# Changing a nanobody against an Emiliania huxleyi thioredoxin-like protein

The target is a thioredoxin-like fold domain-containing protein from Emiliania huxleyi.

Target sequence: MVKWQIHLDLQCPHSKRVFDQLDDLKAAFGDEYEISVVLTALPFHHNAFYAMQGAYAVESLAGAAARDMFIKEAFAQQGTFENSPTAAMPRSKVLELFAGIAEQACK

Starting nanobody, numbered sequentially along the chain: EVQLVESGGGVVQPGGSLRLSCVASRIIRNMDRVAWYRQTPGNQRDWLATIIDEDLTSYADSVKGRFTVSRDNAKNTVYLQMNSLRPEDTALYYCRDLHSPYWGQGTLVTVSS

Structure prediction before any mutation:
Amino acid sequence: MVKWQIHLDLQCPHSKRVFDQLDDLKAAFGDEYEISVVLTALPFHHNAFYAMQGAYAVESLAGAAARDMFIKEAFAQQGTFENSPTAAMPRSKVLELFAGIAEQACK
Amino acid sequence: EVQLVESGGGVVQPGGSLRLSCVASRIIRNMDRVAWYRQTPGNQRDWLATIIDEDLTSYADSVKGRFTVSRDNAKNTVYLQMNSLRPEDTALYYCRDLHSPYWGQGTLVTVSS
């Protein structure tokens, strides 16, 4: 089986669109490819690194299924942690948002 | 942990206004982080606005200046005030507690002459 790694940035709108199609990709090509997501953080996305750290912490504590739930929820509320909306937020509030996503994912 | 219930949708002419409401379907410890989204058929849900705590608000560029999110703590209700509505605002509108992964049924807004 051929491995296919898809690189996604949790703060990137294009990455969100790719993620939303992921089930279709797995249905079409999953017999031939082991499709997996690898997270990245582009430097101009102010919160992408924290989002990525949250996903990997969840994976370490609660496994890959919980990490996938973290990724799904992070994309669902992506607009909340874009650069402009968080410019007025204390950093602690932004980190609390990711902690909340992590709590959901680990249940 | 709980679904929120959306209401206030309806049919309105271009340039009109509507106010949507968002309340918990059950007792909920707090609605300190609520976001509004909308969805057209065949598309993903688009984020519109978020309110955090009392009044820390943010908006998508497509609605900034036309839509306002607010909170009435006495009624435990979050509102989305939509002004200067356009046909492209026609969608199913959702609110969601950002502590919860659940979606409600939404409230339909139709902007049509």

Every structure and effect described here comes from computer prediction rather than measurement.

## Mutant 1

Problem: The starting binder has no reliable pose, so its contacts are unknown. Estimate whether His99Arg, Ser100Arg and Pro101Phe, in CDR3, together improve, impair or maintain binding.

Solution: They likely improve it, and this becomes the working design. Phe101 rests against target Met69, Glu73, Ile101, Gln104 and Ala105, while the arginines only graze the surface. A ring covering this partly greasy helical patch is a plausible reason, though the changes are not separated here.

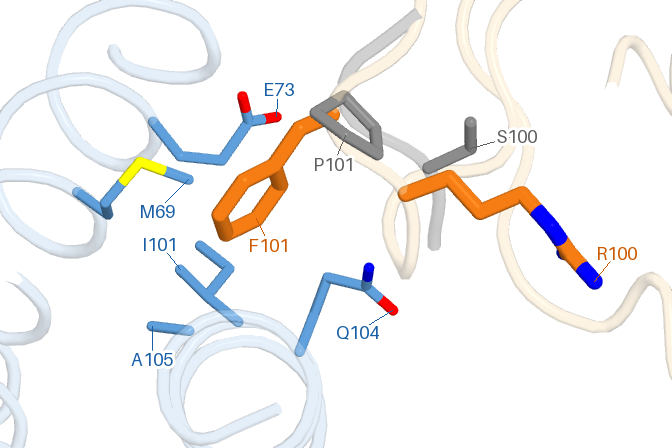
Pro101Phe and Ser100Arg near target Met69, Glu73 and Ile101, with old side chains gray, new ones orange and target residues blue. Here and below, any dashes link polar atoms that lie close in one sampled model; the discussion ignores those that don't recur across predictions.

## Mutant 2

Problem: Binder Phe101 covers the patch around target Met69 and Ile101. I'd welcome your opinion on whether Phe101His pushes affinity up or down.

Solution: Sharply down, by prediction, so Phe101 stays. No dependable pose emerges. Histidine is smaller and more polar, and probably covers these hydrophobic side chains poorly.

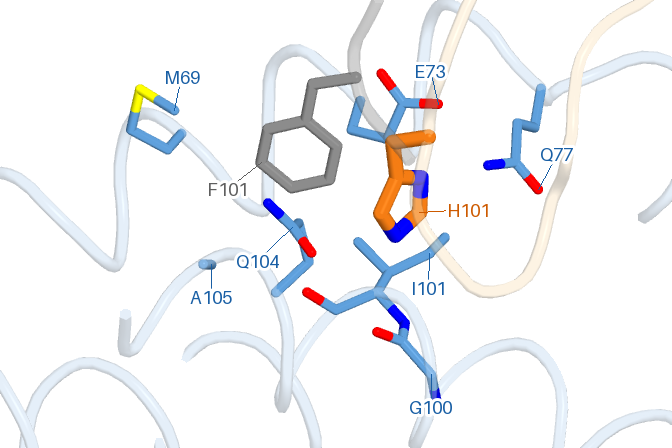
Phe101His overlaid on the earlier pose, near target Met69, Glu73 and Ile101.

## Mutant 3

Problem: In CDR2, Glu54 has no steady partner and Leu56 brushes target Met89 and Lys93. Could you assess whether Glu54Asp with Leu56Tyr makes a better or worse binder?

Solution: A better predicted binder, and both changes carry forward. Tyr56 packs against Met89 and Lys93, while Asp54 remains unpartnered. The larger ring may reach their flexible side chains more fully, although its contribution is not isolated.

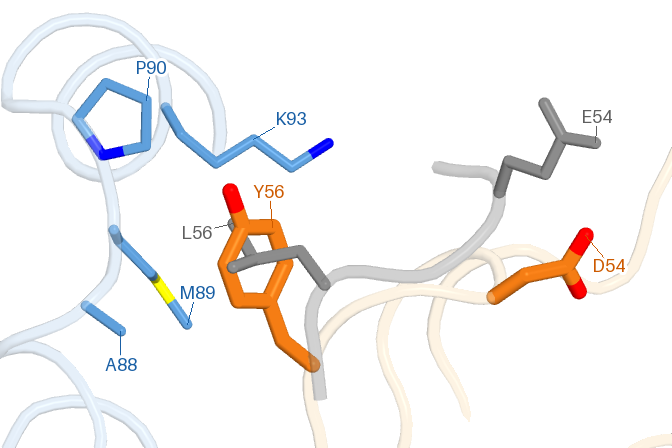
Leu56Tyr and Glu54Asp near target Met89 and Lys93.

## Mutant 4

Problem: Binder Ile52 touches target Leu97, Leu98 packs and backbone-bonds with target Gln77, and Phe101 covers the Met69 patch. How does Ile52Trp with Leu98Phe and Phe101Leu stack up against the working design?

Solution: Roughly level in predicted binding, and it is not adopted. Trp52 spans target Met89, Lys93 and Leu97 and hydrogen-bonds to Glu96. Phe98 meets target Gly100, and Leu101 retains only target Glu73. Gains in CDR2 may offset losses in CDR3.

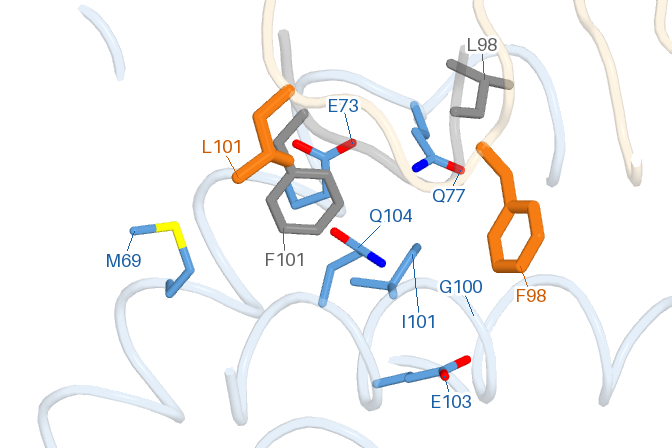
Phe101Leu and Leu98Phe near target Met69, Glu73, Gln77 and Gly100.

## Mutant 5

Problem: Binder Arg99 just grazes target Gln104. Rate the effect of Arg99Lys on binding.

Solution: Neutral, most likely, so the working design stands. Lysine keeps the same faint contact and positive charge, which probably leaves the interface much as it is.

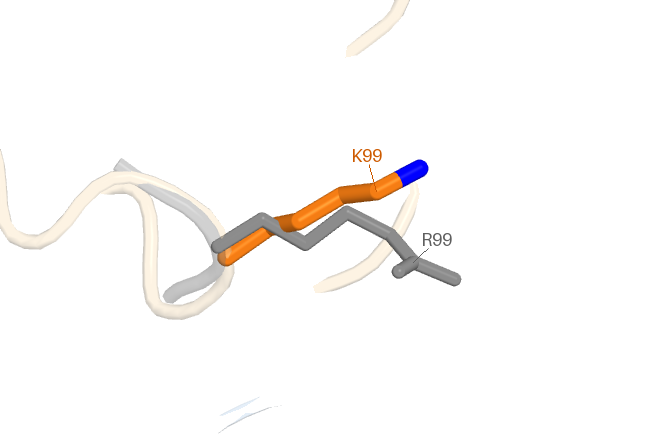
Arg99Lys, with no target residue close enough to draw.

## Mutant 6

Problem: Binder Thr50 packs against and hydrogen-bonds to target Thr80, while Tyr56 lies on target Met89 and Lys93. Estimate whether Thr50Val with Tyr56Met improves, impairs or maintains binding.

Solution: The pair likely impairs it and is dropped. Val50, lacking a hydroxyl, only skims Thr80, and Met56 keeps Lys93 but loses Met89. Either loss could be responsible.

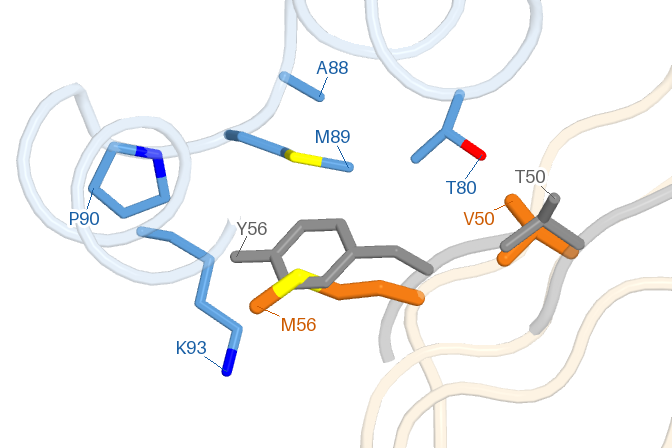
Tyr56Met and Thr50Val near target Thr80, Met89 and Lys93.

## Mutant 7

Problem: Binder Tyr56 contacts target Met89 and Lys93, and Leu98 holds target Gln77. In your opinion, do Tyr56Glu and Leu98Ile push affinity up or down?

Solution: Far down, as modelled, and neither is kept. The binder cannot be placed with confidence. Glutamate removes the ring's packing surface, and isoleucine branches beside a hydrogen-bonding backbone, so both are suspects.

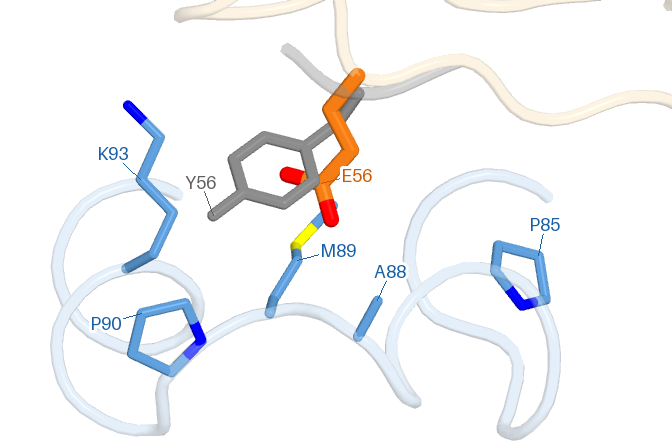
Tyr56Glu overlaid on the earlier pose, near target Pro85, Met89 and Lys93.

## Mutant 8

Problem: Binder Asp53 forms a salt bridge with target Lys93, Tyr56 meets Met89 and Lys93, and Leu98 meets Gln77. Would Asp53Ala, Tyr56Asn and Leu98Phe make a better or worse binder?

Solution: A much worse one is predicted, and it is set aside. There is no trustworthy pose to inspect. Removing a charge pair and an aromatic ring together may undo the hold around Lys93.

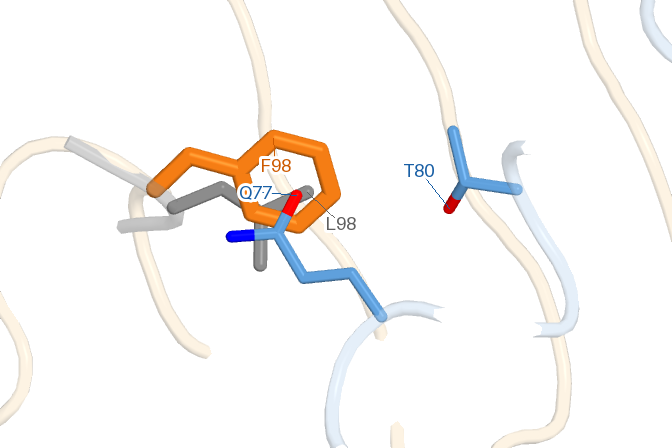
Leu98Phe overlaid on the earlier pose, near target Gln77 and Thr80.

## Mutant 9

Problem: Ile52, in CDR2, packs against target Leu97. How does Ile52Leu compare with the working design on binding?

Solution: Far ahead in the prediction, making it the new working design. Leu52 still meets Leu97, but other contacts change. Binder Trp47 gains packing on target Thr80, Asp54 forms a salt bridge with target Lys93, and Tyr56 trades its Lys93 contact for a hydrogen bond to target Pro85's backbone. Moving the side chain's branch point may let the surrounding residues seat better.

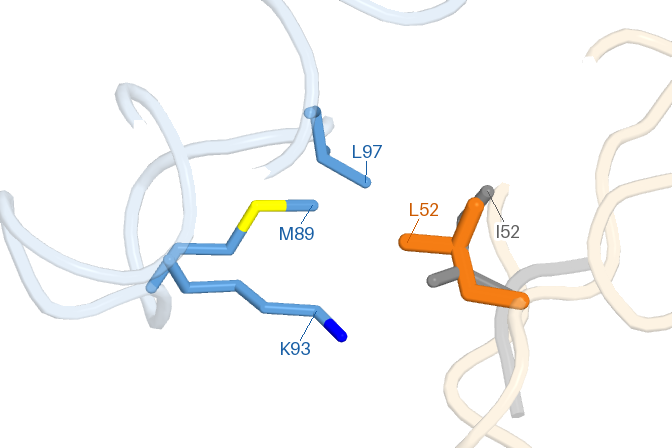
Ile52Leu near target Met89, Lys93 and Leu97.

## Mutant 10

Problem: Arg33, in CDR1, lies against target Leu97 and close to the likewise positive Lys93. Rate the effect of Arg33Thr on binding.

Solution: Very harmful, most likely, so Arg33 stays. Thr33 scarcely reaches Leu97, and binder Asp54 loses its salt bridge, despite new packing elsewhere. Arginine's long reach seems to be worth more than any repulsion costs.

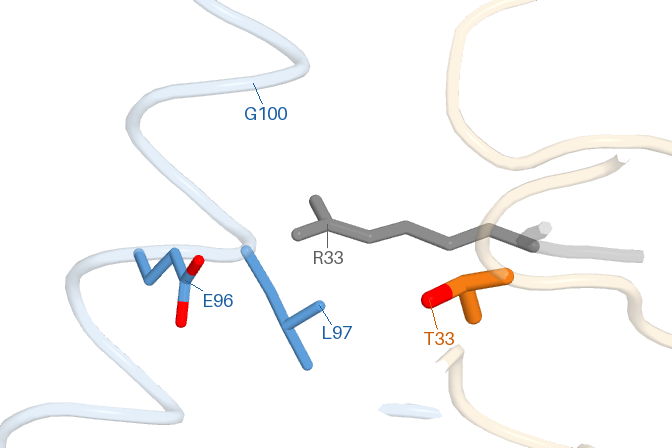
Arg33Thr near target Glu96, Leu97 and Gly100.

## Mutant 11

Problem: Binder Tyr56 bonds to target Pro85 and touches Met89, Arg96 pairs with target Glu73, and Phe101 covers the Met69 patch. Estimate whether Tyr56Phe, Arg96Ser and Phe101Tyr improve, impair or maintain binding.

Solution: They likely impair it severely and are dropped. In a different pose, Phe56 meets target Met89, Pro90 and Lys93, Ser96 has no steady partner, and Tyr101 bonds to target Gly79 and Glu82. The lost salt bridge may matter, but so may either ring change.

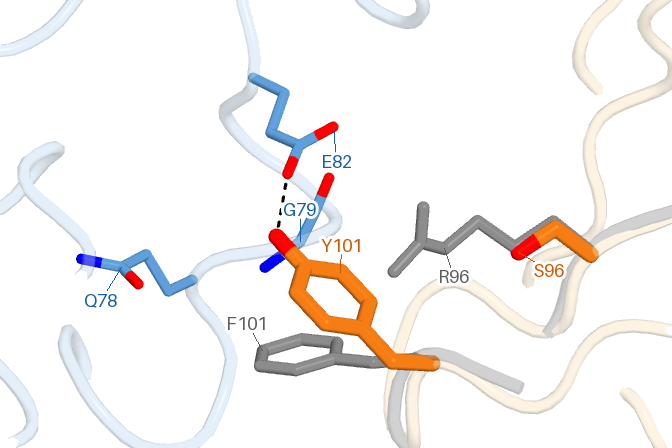
Phe101Tyr and Arg96Ser with target Gly79 and Glu82, the old binder overlaid on the new pose.

## Mutant 12

Problem: Binder Phe101 sits against target Met69, Glu73, Ile101 and Gln104. Would you say Phe101Tyr alone pushes affinity up or down?

Solution: Steeply down in the calculation, so phenylalanine remains. No convincing pose is found. As with histidine, the patch appears to disfavor a more polar ring, and the hydroxyl may also lack room.

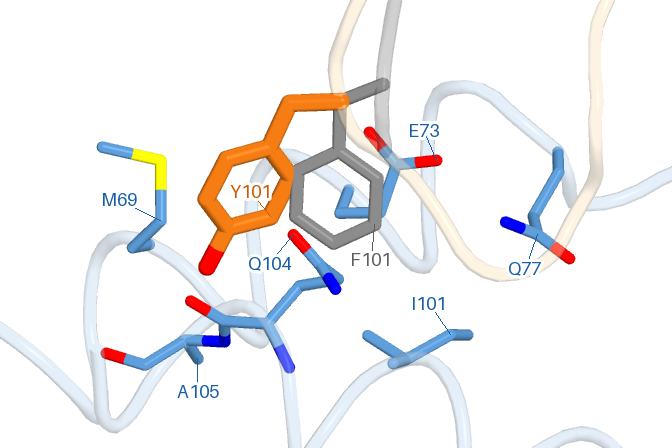
Phe101Tyr near target Met69, Glu73, Ile101 and Gln104.

## Mutant 13

Problem: Binder Arg33 touches target Leu97, Asp54 pairs with target Lys93, and Phe101 occupies the Met69 patch. Could you judge whether Arg33His, Asp54Glu and Phe101Leu make a better or worse binder?

Solution: A far worse binder is expected, and none carries forward. His33 skims target Glu96 and Leu97, Glu54 only brushes Lys93, and Leu101 loses target Met69 and Ile101. Hydrogen bonds to target Pro85 and Gln77 also vanish, so several losses probably add up.

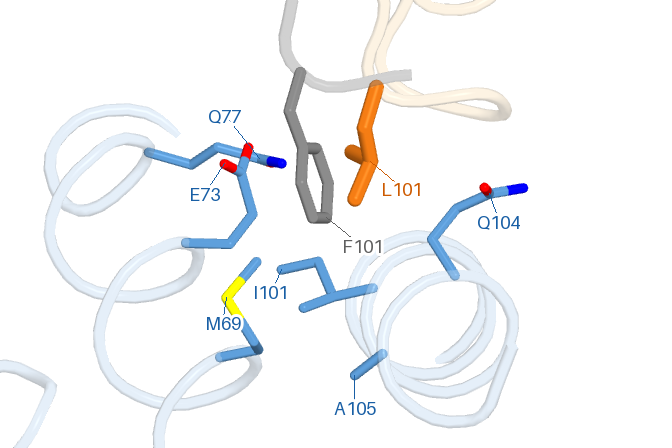
Phe101Leu near target Met69, Glu73, Ile101 and Gln104.

## Mutant 14

Problem: Arg99, in CDR3, lightly touches target Gly100 and Gln104. How does Arg99Ile stack up against the working design?

Solution: Ahead in predicted binding, and it becomes the working design. Ile99 merely grazes Gln104, so the contacts do not explain the gain.

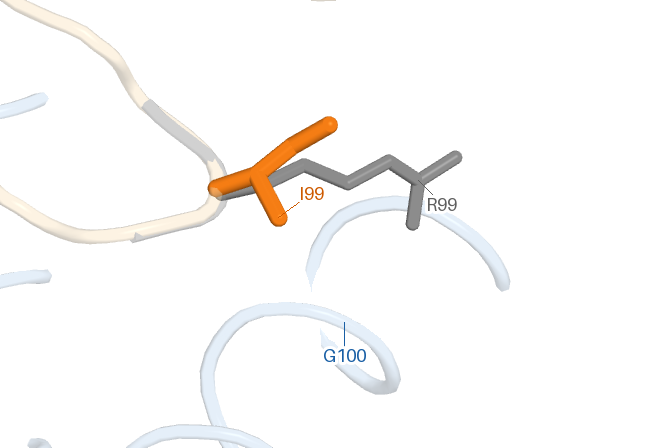
Arg99Ile near target Gly100.

## Mutant 15

Problem: Binder Asp53 pairs with target Lys93 while sitting near the negative Glu96, and Leu98 packs and backbone-bonds with target Gln77. Rate the effect of Asp53Leu with Leu98Ile on binding.

Solution: Strongly harmful, most likely, and both are discarded. The binder finds no reliable pose. Removing Asp53 and introducing Ile98 each appear in an earlier poor mutant, but never alone, so the blame remains open.

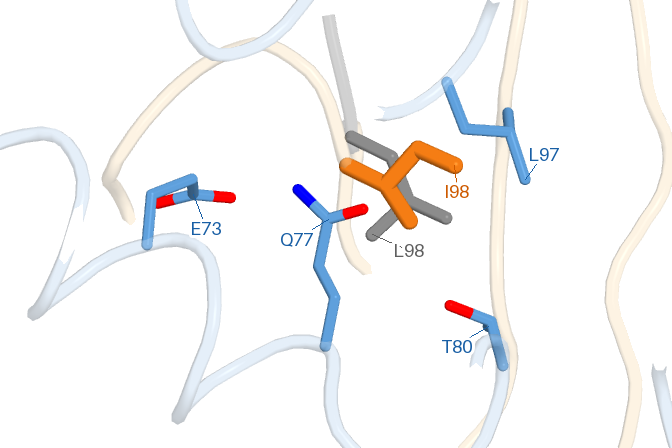
Leu98Ile near target Glu73, Gln77, Thr80 and Leu97.

## Mutant 16

Problem: Binder Ile99 and Arg100 brush target Gln104, while Phe101 covers the Met69 patch. Estimate whether Ile99Leu, Arg100Tyr and Phe101Ser improve, impair or maintain binding.

Solution: They likely impair it greatly, and the working design stands. The pose shifts: Leu99 meets target Gln77, Tyr100 and Ser101 make no lasting contact, and binder Arg33 loses target Glu96 and Leu97. Losing Phe101 is a plausible cause, given the single changes there.

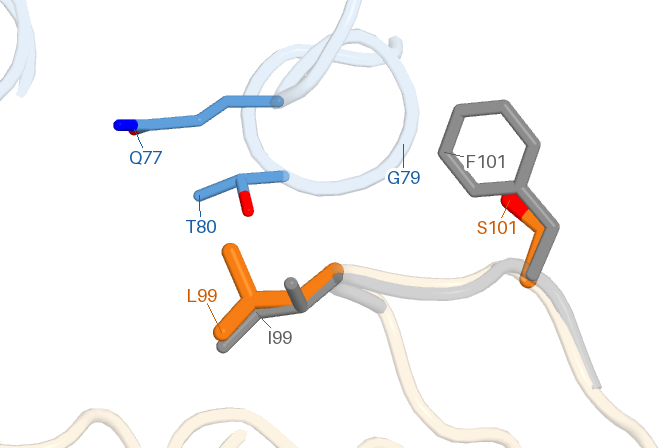
Phe101Ser and Ile99Leu with target Gln77, Gly79 and Thr80, the old binder overlaid on the new pose.

## Mutant 17

Problem: Binder Arg33, still near target Lys93, packs against Leu97 and forms a salt bridge with Glu96. I'd welcome your view on whether Arg33Tyr moves affinity up or down.

Solution: Far down, by prediction, so arginine is retained. The binder takes another pose, with Tyr33 on target Thr80. A rigid, neutral ring apparently cannot replace arginine's flexible reach and charge.

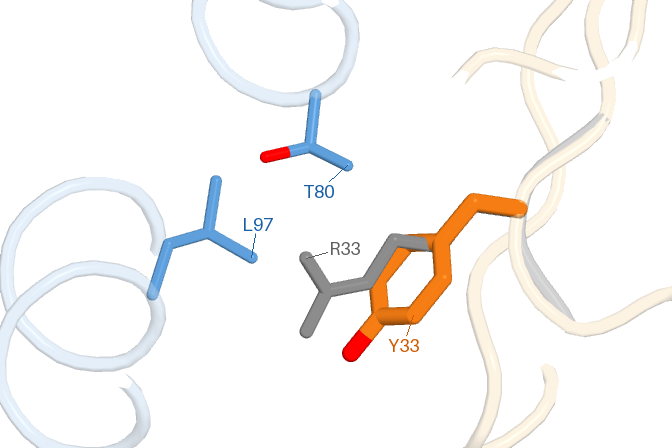
Arg33Tyr with target Thr80 and Leu97, the old binder overlaid on the new pose.

## Mutant 18

Problem: Binder Arg33 engages target Glu96 and Leu97, Thr50 bonds to target Thr80, and Arg100 grazes target Gln104. Do Arg33Gly, Thr50Leu and Arg100Tyr make a better or worse binder?

Solution: A much worse predicted binder, which is not kept. Its placement is uncertain. Glycine removes a salt-bridging side chain and leucine a hydrogen-bonding hydroxyl, and both may contribute.

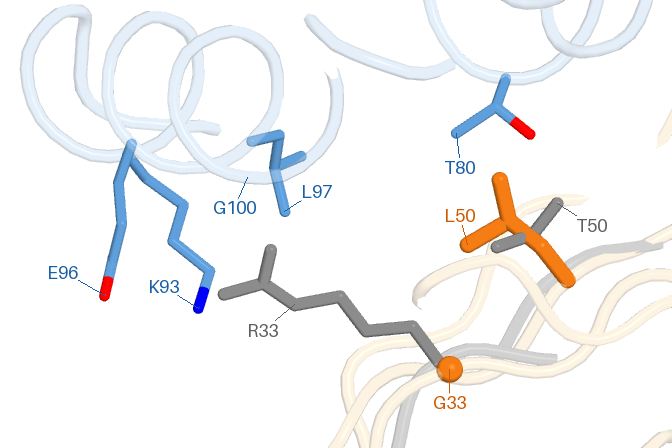
Arg33Gly and Thr50Leu overlaid on the earlier pose, near target Thr80, Glu96 and Leu97.

## What the target wants

The best design is mutant 14, which carries Ile52Leu, Glu54Asp, Leu56Tyr, His99Ile, Ser100Arg and Pro101Phe. It has a confidently modelled interface and is predicted to bind far better than the start.

Final sequence: EVQLVESGGGVVQPGGSLRLSCVASRIIRNMDRVAWYRQTPGNQRDWLATILDDDYTSYADSVKGRFTVSRDNAKNTVYLQMNSLRPEDTALYYCRDLIRFYWGQGTLVTVSS

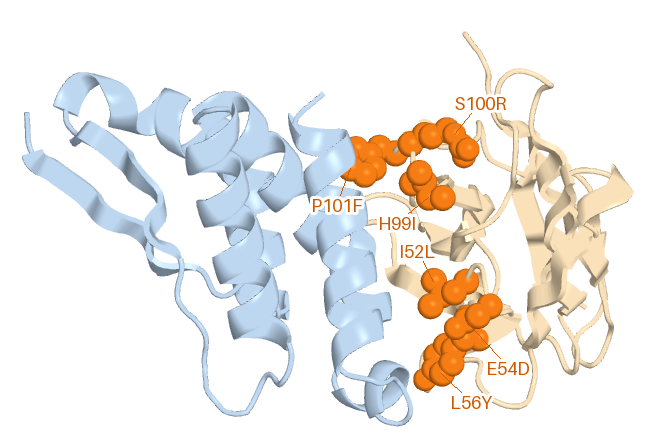
The final complex, with the target pale blue, the binder pale orange and side chains that differ from the start as orange spheres.

In CDR3, the predictions favor a nonpolar ring, Phe101, on the helical patch around target Met69 and Ile101. Beside it, positive Arg96 pairs with target Glu73, and Leu98 holds target Gln77. Isoleucine is preferred to arginine at binder position 99, for no evident structural reason.

In CDR1 and CDR2, they favor long, positive Arg33 across target Glu96 and Leu97, and leucine over isoleucine at position 52. Acidic Asp53 and Asp54 meet target Lys93, while Tyr56 offers packing and a hydrogen bond to target Met89 and Pro85, respectively. Binder Thr50 and framework Trp47 hydrogen-bond to target Thr80, and framework Tyr37 and Gln44 bond to target Ala76 and Asp20.

The predictions most clearly disfavor polar rings at binder position 101 and replacing Arg33. Removing Thr50, Asp53, Tyr56, Arg96 or Leu98 also looks risky, though that evidence comes only from combined changes.